# Fitting a minibinder to RICGR_0110

Our target was the UPF0125 protein RICGR_0110 from Gammaproteobacteria, or possibly one domain of it: MPFFQVDVVFADRSGEKIISILVPPNTCILAAIKLSGILLHFPQIHFKKNKVGIFGKLCTLDTPINAGDRIEIYQPLLIDPKKIRVNRAQKQKTSPYR

Our starting design was this minibinder of 89 residues: MSLEEKIKTPEYKKKVAEAAKEFLKKAKKAKSKEEIIELFFELMRELGLPGVKEQYEQNVRRIVSEVPKSKAGAALIEFLLTFLYGGEQ

Backbone model:
Amino acid sequence: MPFFQVDVVFADRSGEKIISILVPPNTCILAAIKLSGILLHFPQIHFKKNKVGIFGKLCTLDTPINAGDRIEIYQPLLIDPKKIRVNRAQKQKTSPYR
Amino acid sequence: MSLEEKIKTPEYKKKVAEAAKEFLKKAKKAKSKEEIIELFFELMRELGLPGVKEQYEQNVRRIVSEVPKSKAGAALIEFLLTFLYGGEQ
């Protein structure tokens, strides 16, 4: 049974860390993250704070992965979106990307 | 029998458990992280796994570099079990 390659990615303000690994069939996101060693490199990652996903789509830790997947560990949200929307809805018309 | 089928058998799982216990005893006595890495590759060979592919060696060395020597054995056993059983552990 062929193993397949995936990437595990985490980025902070100092840069992006990408680790390519070979995984056996039926590997889930959590297993791939553990096999990469990225949690040992970034001990601040905690899955109650850091969401995960594949190609920008949020996933659960038990999501099965496929060859070529880019498994992403996202920065936690530092500001409550509900509080931001309430404050911003009063006077501001801009989005971060407009 | 394929490797994927073999690792699921009770006989192989028992072999893994016993070999892991012996590895941990040896790793506790090891004088350096490098010695622990060599012991770990001996463990993989004993278990009939792909011994030293450059990618696996890089992952093993990365894992060991991130922990104190006293924890390296346990970290490598977690890597082994995740590798064999895909996080079932």

The site on the target took in a strand from I19 to L22, loop residues such as F3 and P24, and helical residues including A31, K34, L35, L40 and H41. The binder faced this largely hydrophobic surface with its fourth and fifth helices.

Every structure here was computed, as was every verdict on binding; nothing was measured. In each trial, a script made one or more replacements in the best design so far, which I will call the template.

## Trial 1: R62K/F83L

We began with two binder residues: R62 on helix 4, which lay against target I19, and F83 on helix 5, which met target F3. Per the model, binding after R62K/F83L moved downward relative to the template, so the starting design stayed. The variant could not be placed reliably on the target, and we could not tell which replacement was responsible.

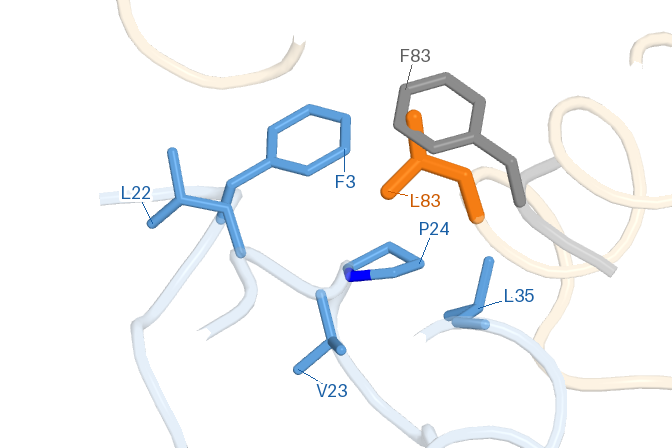
F83L near target F3, L22, P24 and L35, with the old side chain in gray, the new one in orange and target residues in blue. Each close-up shows one of several predicted models, with close polar atoms joined by dashes; some don't hold up in repeat predictions, and the text doesn't count them.

## Trial 2: V67Q

Binder V67, in the loop after helix 4, rested on target L40. V67Q, compared with the template, was predicted to reduce affinity and was dropped. No dependable arrangement of the complex emerged. A longer, polar side chain was probably a poor partner for that leucine.

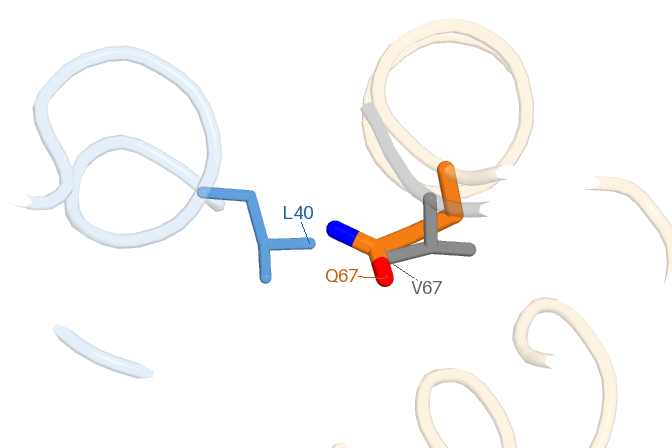
V67Q beside target L40.

## Trial 3: E78R/F79A

On the binder's helix 5, E78 grazed target K34 and F79 leaned on target L35. In the modelled complex, E78R/F79A was an affinity-reducing change, and the template stood. The binding mode became uncertain. Arginine may have repelled the lysine, or alanine may have left the leucine uncovered; the trial did not separate the two.

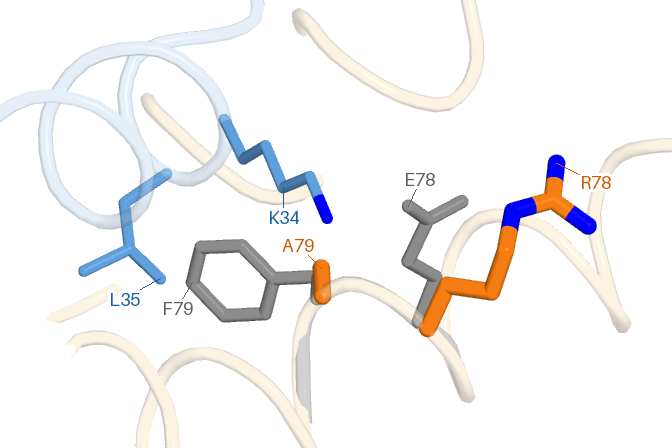
E78R/F79A laid onto the earlier design's pose, with target K34 and L35.

## Trial 4: E78D/F83L

Next came binder E78, at the edge of target K34, together with binder F83, against target F3. Per the model, binding after E78D/F83L moved upward, and this variant became the template.

D78 formed a salt bridge with target K34, while L83 settled against target P24 and L35. The shorter acid may have placed its charge better, and leucine may have suited that nonpolar patch. Neither earned the credit alone, especially since F83L had also been part of the losing pair in trial 1.

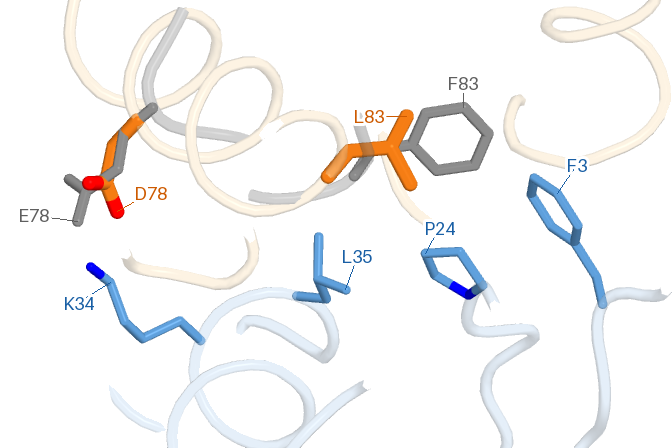
E78D/F83L with target F3, P24, K34 and L35.

## Trial 5: T82I

Binder T82, on helix 5, sat against target A31 and L35. T82I was predicted to reduce affinity sharply compared with the template, so threonine stayed. There was no trustworthy pose to inspect. My inference is that space against the target helix was tight, and that added hydrophobicity could not pay for added bulk.

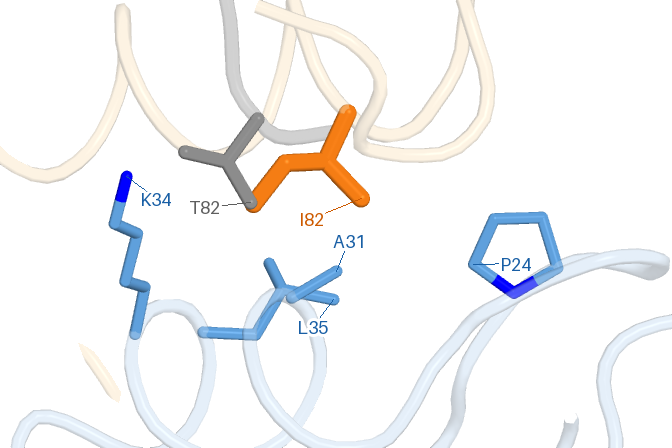
T82I among target P24, A31, K34 and L35.

## Trial 6: F79M

Binder F79, which covered target L35, was now replaced alone. F79M was computed to be an affinity-neutral change, and the template kept phenylalanine.

Methionine only brushed L35. Binder L83 gained contact with target F3, but binder Y56 lost its hydrogen bond to the backbone of target L22, and binder N59 came away from target I21. These shifts may have roughly cancelled.

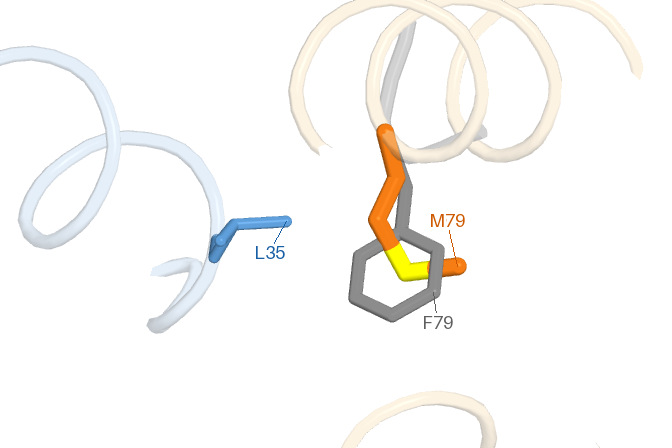
F79M beside target L35.

## Trial 7: Q55F

In the template, Q55 on helix 4 touched target F3. Per the model, binding after Q55F moved steeply downward, and the replacement was discarded. Pairing two aromatic rings sounds attractive, yet no convincing complex resulted. Perhaps a rigid ring could not fit where the slender, flexible glutamine had.

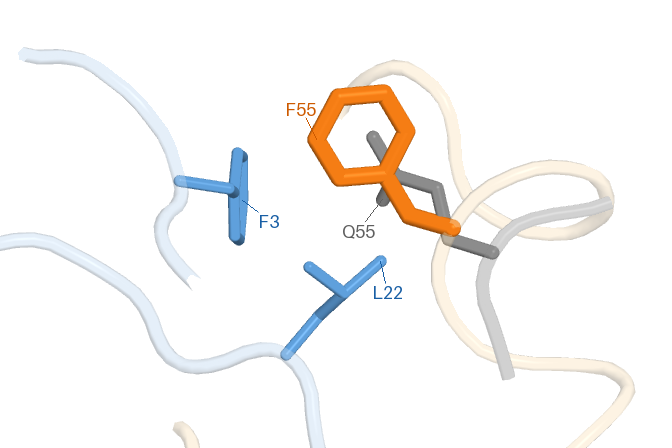
Q55F near target F3 and L22.

## Trial 8: Y56A/T82Q

Binder Y56, on helix 4, contacted target F3 and L22 and hydrogen-bonded to the L22 backbone, while binder T82 met target A31 and L35. Y56A/T82Q was predicted to reduce affinity greatly, leaving the template unchanged. The new contacts could not be assigned. Alanine removed most of one side chain and glutamine lengthened the other, so either a cavity or crowding could have contributed.

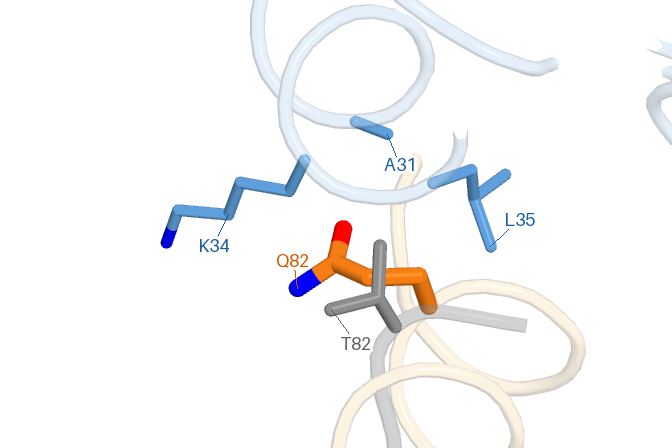
T82Q with target A31, K34 and L35.

## Trial 9: D78I

Binder D78 held the salt bridge to target K34. In the modelled complex, D78I was an affinity-reducing change, and aspartate remained. The variant had no well-defined placement. Isoleucine cannot pair with a charge, so the result suggested that the salt bridge had been useful.

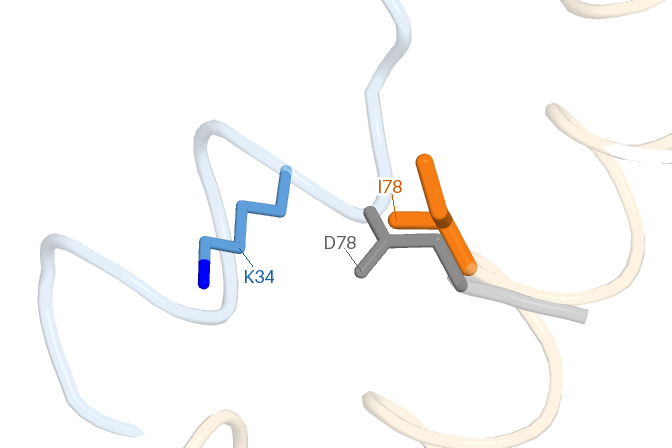
D78I beside target K34.

## Trial 10: Q55E

We returned to binder Q55, the neighbour of target F3. Per the model, binding after Q55E moved neither up nor down to any clear degree, and glutamine was retained.

Glutamate lay against target L22 instead, and binder R62 came close to the like charge of target K17. Set beside Q55F, this suggested that size and shape mattered more than charge at position 55.

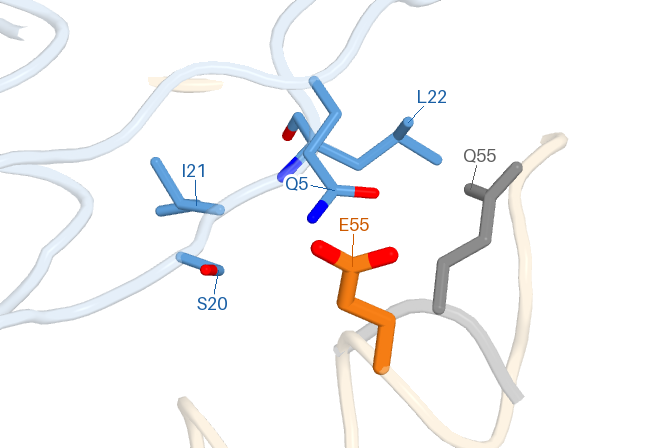
Q55E, with the old binder laid onto the new pose, near target Q5, S20, I21 and L22.

## Trial 11: N59D

Binder N59, on helix 4, rested against I21 in the target strand. N59D, compared with the template, was predicted to reduce affinity severely and was rejected. The model offered no reliable pose. Since the shape hardly changed, the likely cost was a negative charge beside a hydrophobic residue, or the loss of the amide's hydrogen-bond donor. Notice how differently an amide-to-acid swap had fared just one helical turn away.

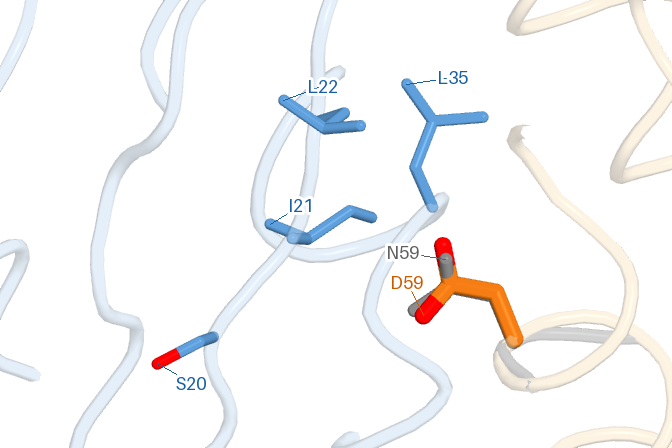
N59D laid onto the earlier design's pose, with target S20, I21, L22 and L35.

## Trial 12: G86V

Binder G86, on helix 5, made only glancing contact with target C28 and A31. G86V was computed to be an affinity-enhancing change, and it entered the template.

Valine reached target P24 and T27, and binder T82 added contact with target K34. In this background, a small hydrophobic side chain plausibly helped by covering loop surface that glycine had left open.

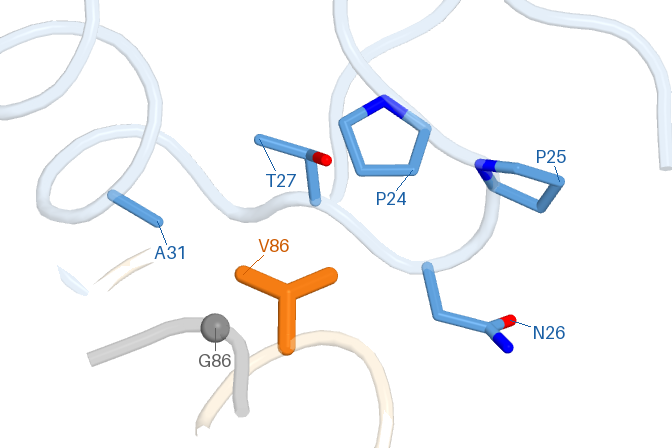
G86V with target P24, P25, N26, T27 and A31.

## Trial 13: V67M

Back in the binder's loop, V67 still lay on target L40. Per the model, binding after V67M moved far downward, so valine stayed.

Methionine kept the L40 contact, but binder E66 lost both its packing and its hydrogen bond with target H41. The longer side chain may have displaced its neighbour. Together with V67Q, this pointed to a need for compactness as well as hydrophobicity.

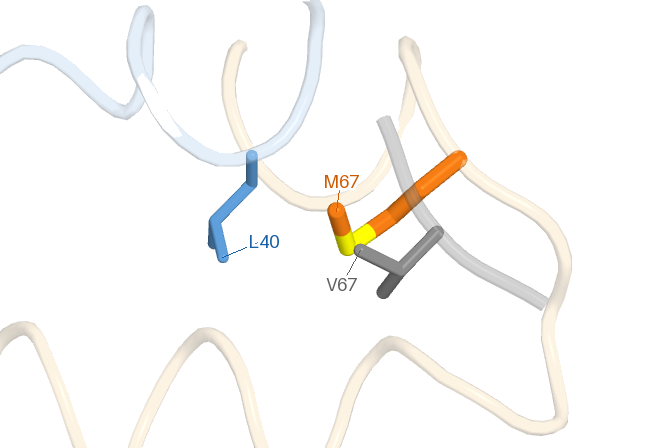
V67M beside target L40.

## Trial 14: V52Y/N59F

On helix 4, binder V52 had no lasting contact with the target, and binder N59 by now only skimmed target I21 and L22. V52Y/N59F was predicted to reduce affinity by a wide margin and was not kept. The binder's position was left unresolved. Either large ring might have kept the helix from seating properly.

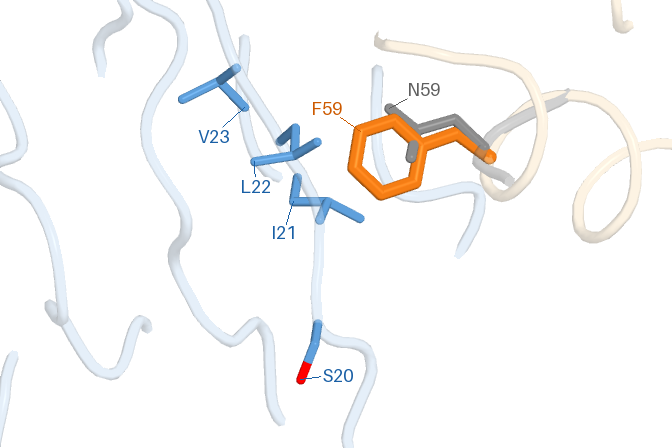
N59F laid onto the earlier design's pose, with target S20, I21, L22 and V23.

## Trial 15: Y56L

In this template, binder Y56 touched target F3 but no longer showed its hydrogen bond to target L22. In the modelled complex, Y56L was an affinity-enhancing change, and the variant became the template.

Leucine touched the same F3, so the contacts did not explain the gain. A smaller hydrophobic side chain may simply have fitted more comfortably.

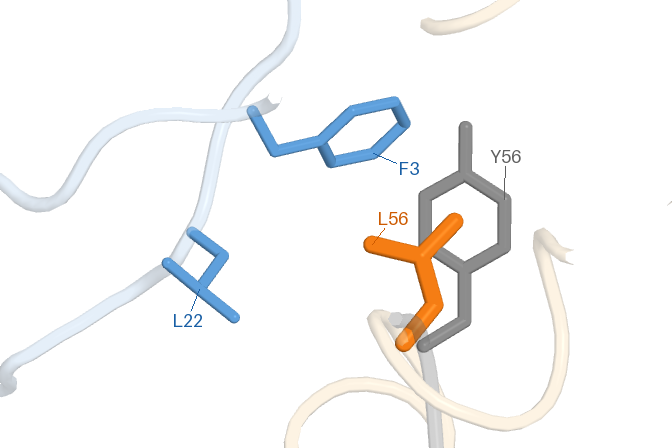
Y56L near target F3 and L22.

## Trial 16: V86G

Binder V86, against target P24 and T27, was turned back into glycine. Per the model, binding after V86G stayed about level with the template, which kept valine.

Glycine scarcely reached target C28 and A31, but the pose shifted. Binder L3 met target M1, binder L83 met target L35, and binder N59 hydrogen-bonded to the L35 backbone. These contacts may have compensated, which would make valine's earlier advantage dependent on its surroundings.

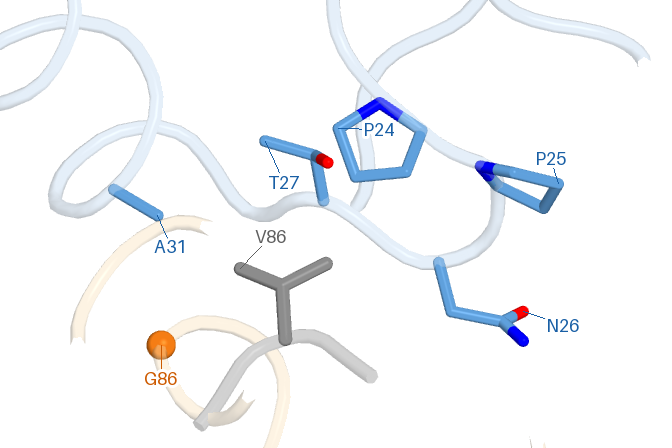
V86G with target P24, P25, N26, T27 and A31.

## Trial 17: S65N

Binder S65, on helix 4, had no consistent partner on the target. S65N was predicted to preserve affinity and was not carried forward. Asparagine found no steady partner either, which probably explained the indifference.

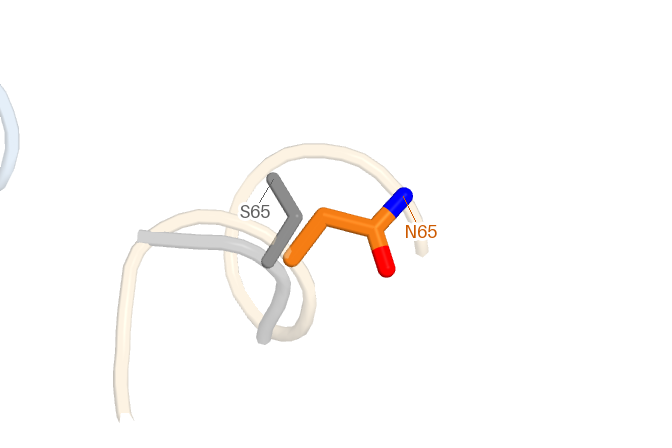
S65N, with no target residue close enough to be drawn.

## Trial 18: R62M/T82Y

Binder R62 lay along target I19, and binder T82 nestled among target A31, K34 and L35. R62M/T82Y was computed to be a strongly affinity-reducing change, and the template stood. No credible pose was found. Crowding by tyrosine would agree with the other replacements of T82, although losing the arginine may also have mattered.

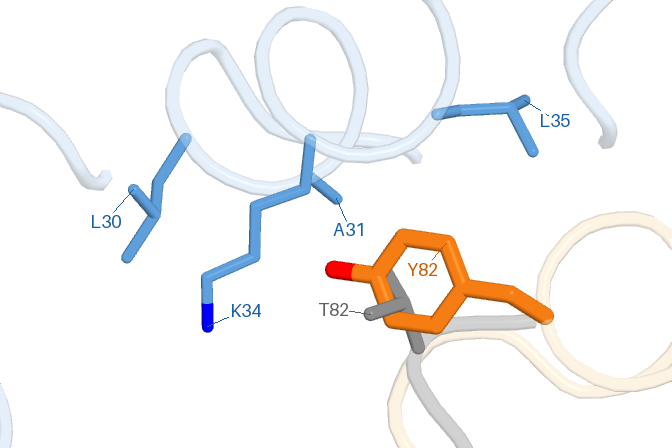
T82Y among target L30, A31, K34 and L35.

## What this target wanted from a binder

The best design carried Y56L/E78D/F83L/G86V and was predicted to bind far better than the start, with a confidently modelled interface. This was its sequence: MSLEEKIKTPEYKKKVAEAAKEFLKKAKKAKSKEEIIELFFELMRELGLPGVKEQLEQNVRRIVSEVPKSKAGAALIDFLLTLLYVGEQ

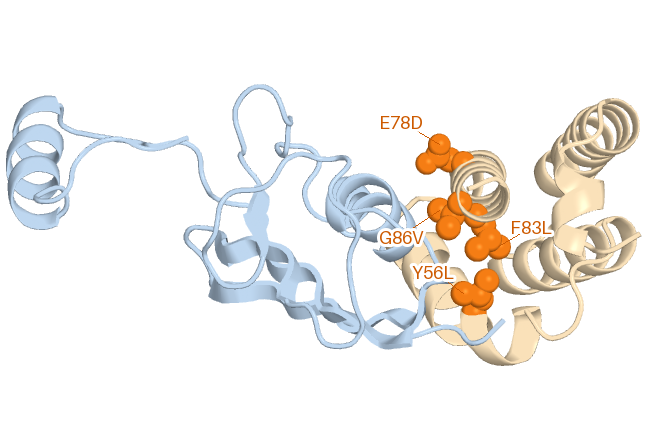
The whole final complex, with the target in pale blue, the binder in pale orange and side chains that differ from the start as orange spheres.

Along the binder's helix 4, the predictions favored medium-sized side chains against target F3: glutamine at 55, where glutamate was tolerated, and leucine at 56. They favored a neutral amide at 59, which finally lay on target I21 and hydrogen-bonded to the backbone of target L22. Binder R62 met target I19, though it was never replaced alone. Binder I63, E66 and a compact V67 gathered around target L40, with E66 also hydrogen-bonding to target H41. I63 and E66 went untested, as did binder E4, which touched target M1 from helix 1.

Along helix 5, the predictions favored an acid at 78 to pair with target K34, a sizeable hydrophobic residue at 79 by target L35, and a small threonine at 82 against the target helix. Binder L83 and V86 covered target P24, although leucine was never tested alone and glycine did about as well as valine in the final background.

What the predictions warned against was extra bulk at binder positions 55 and 82, longer side chains at 67, a negative charge at 59, and loss of the acid at 78. Even on this largely hydrophobic site, they favored a close fit and a few well-placed polar groups over simply adding hydrophobic surface.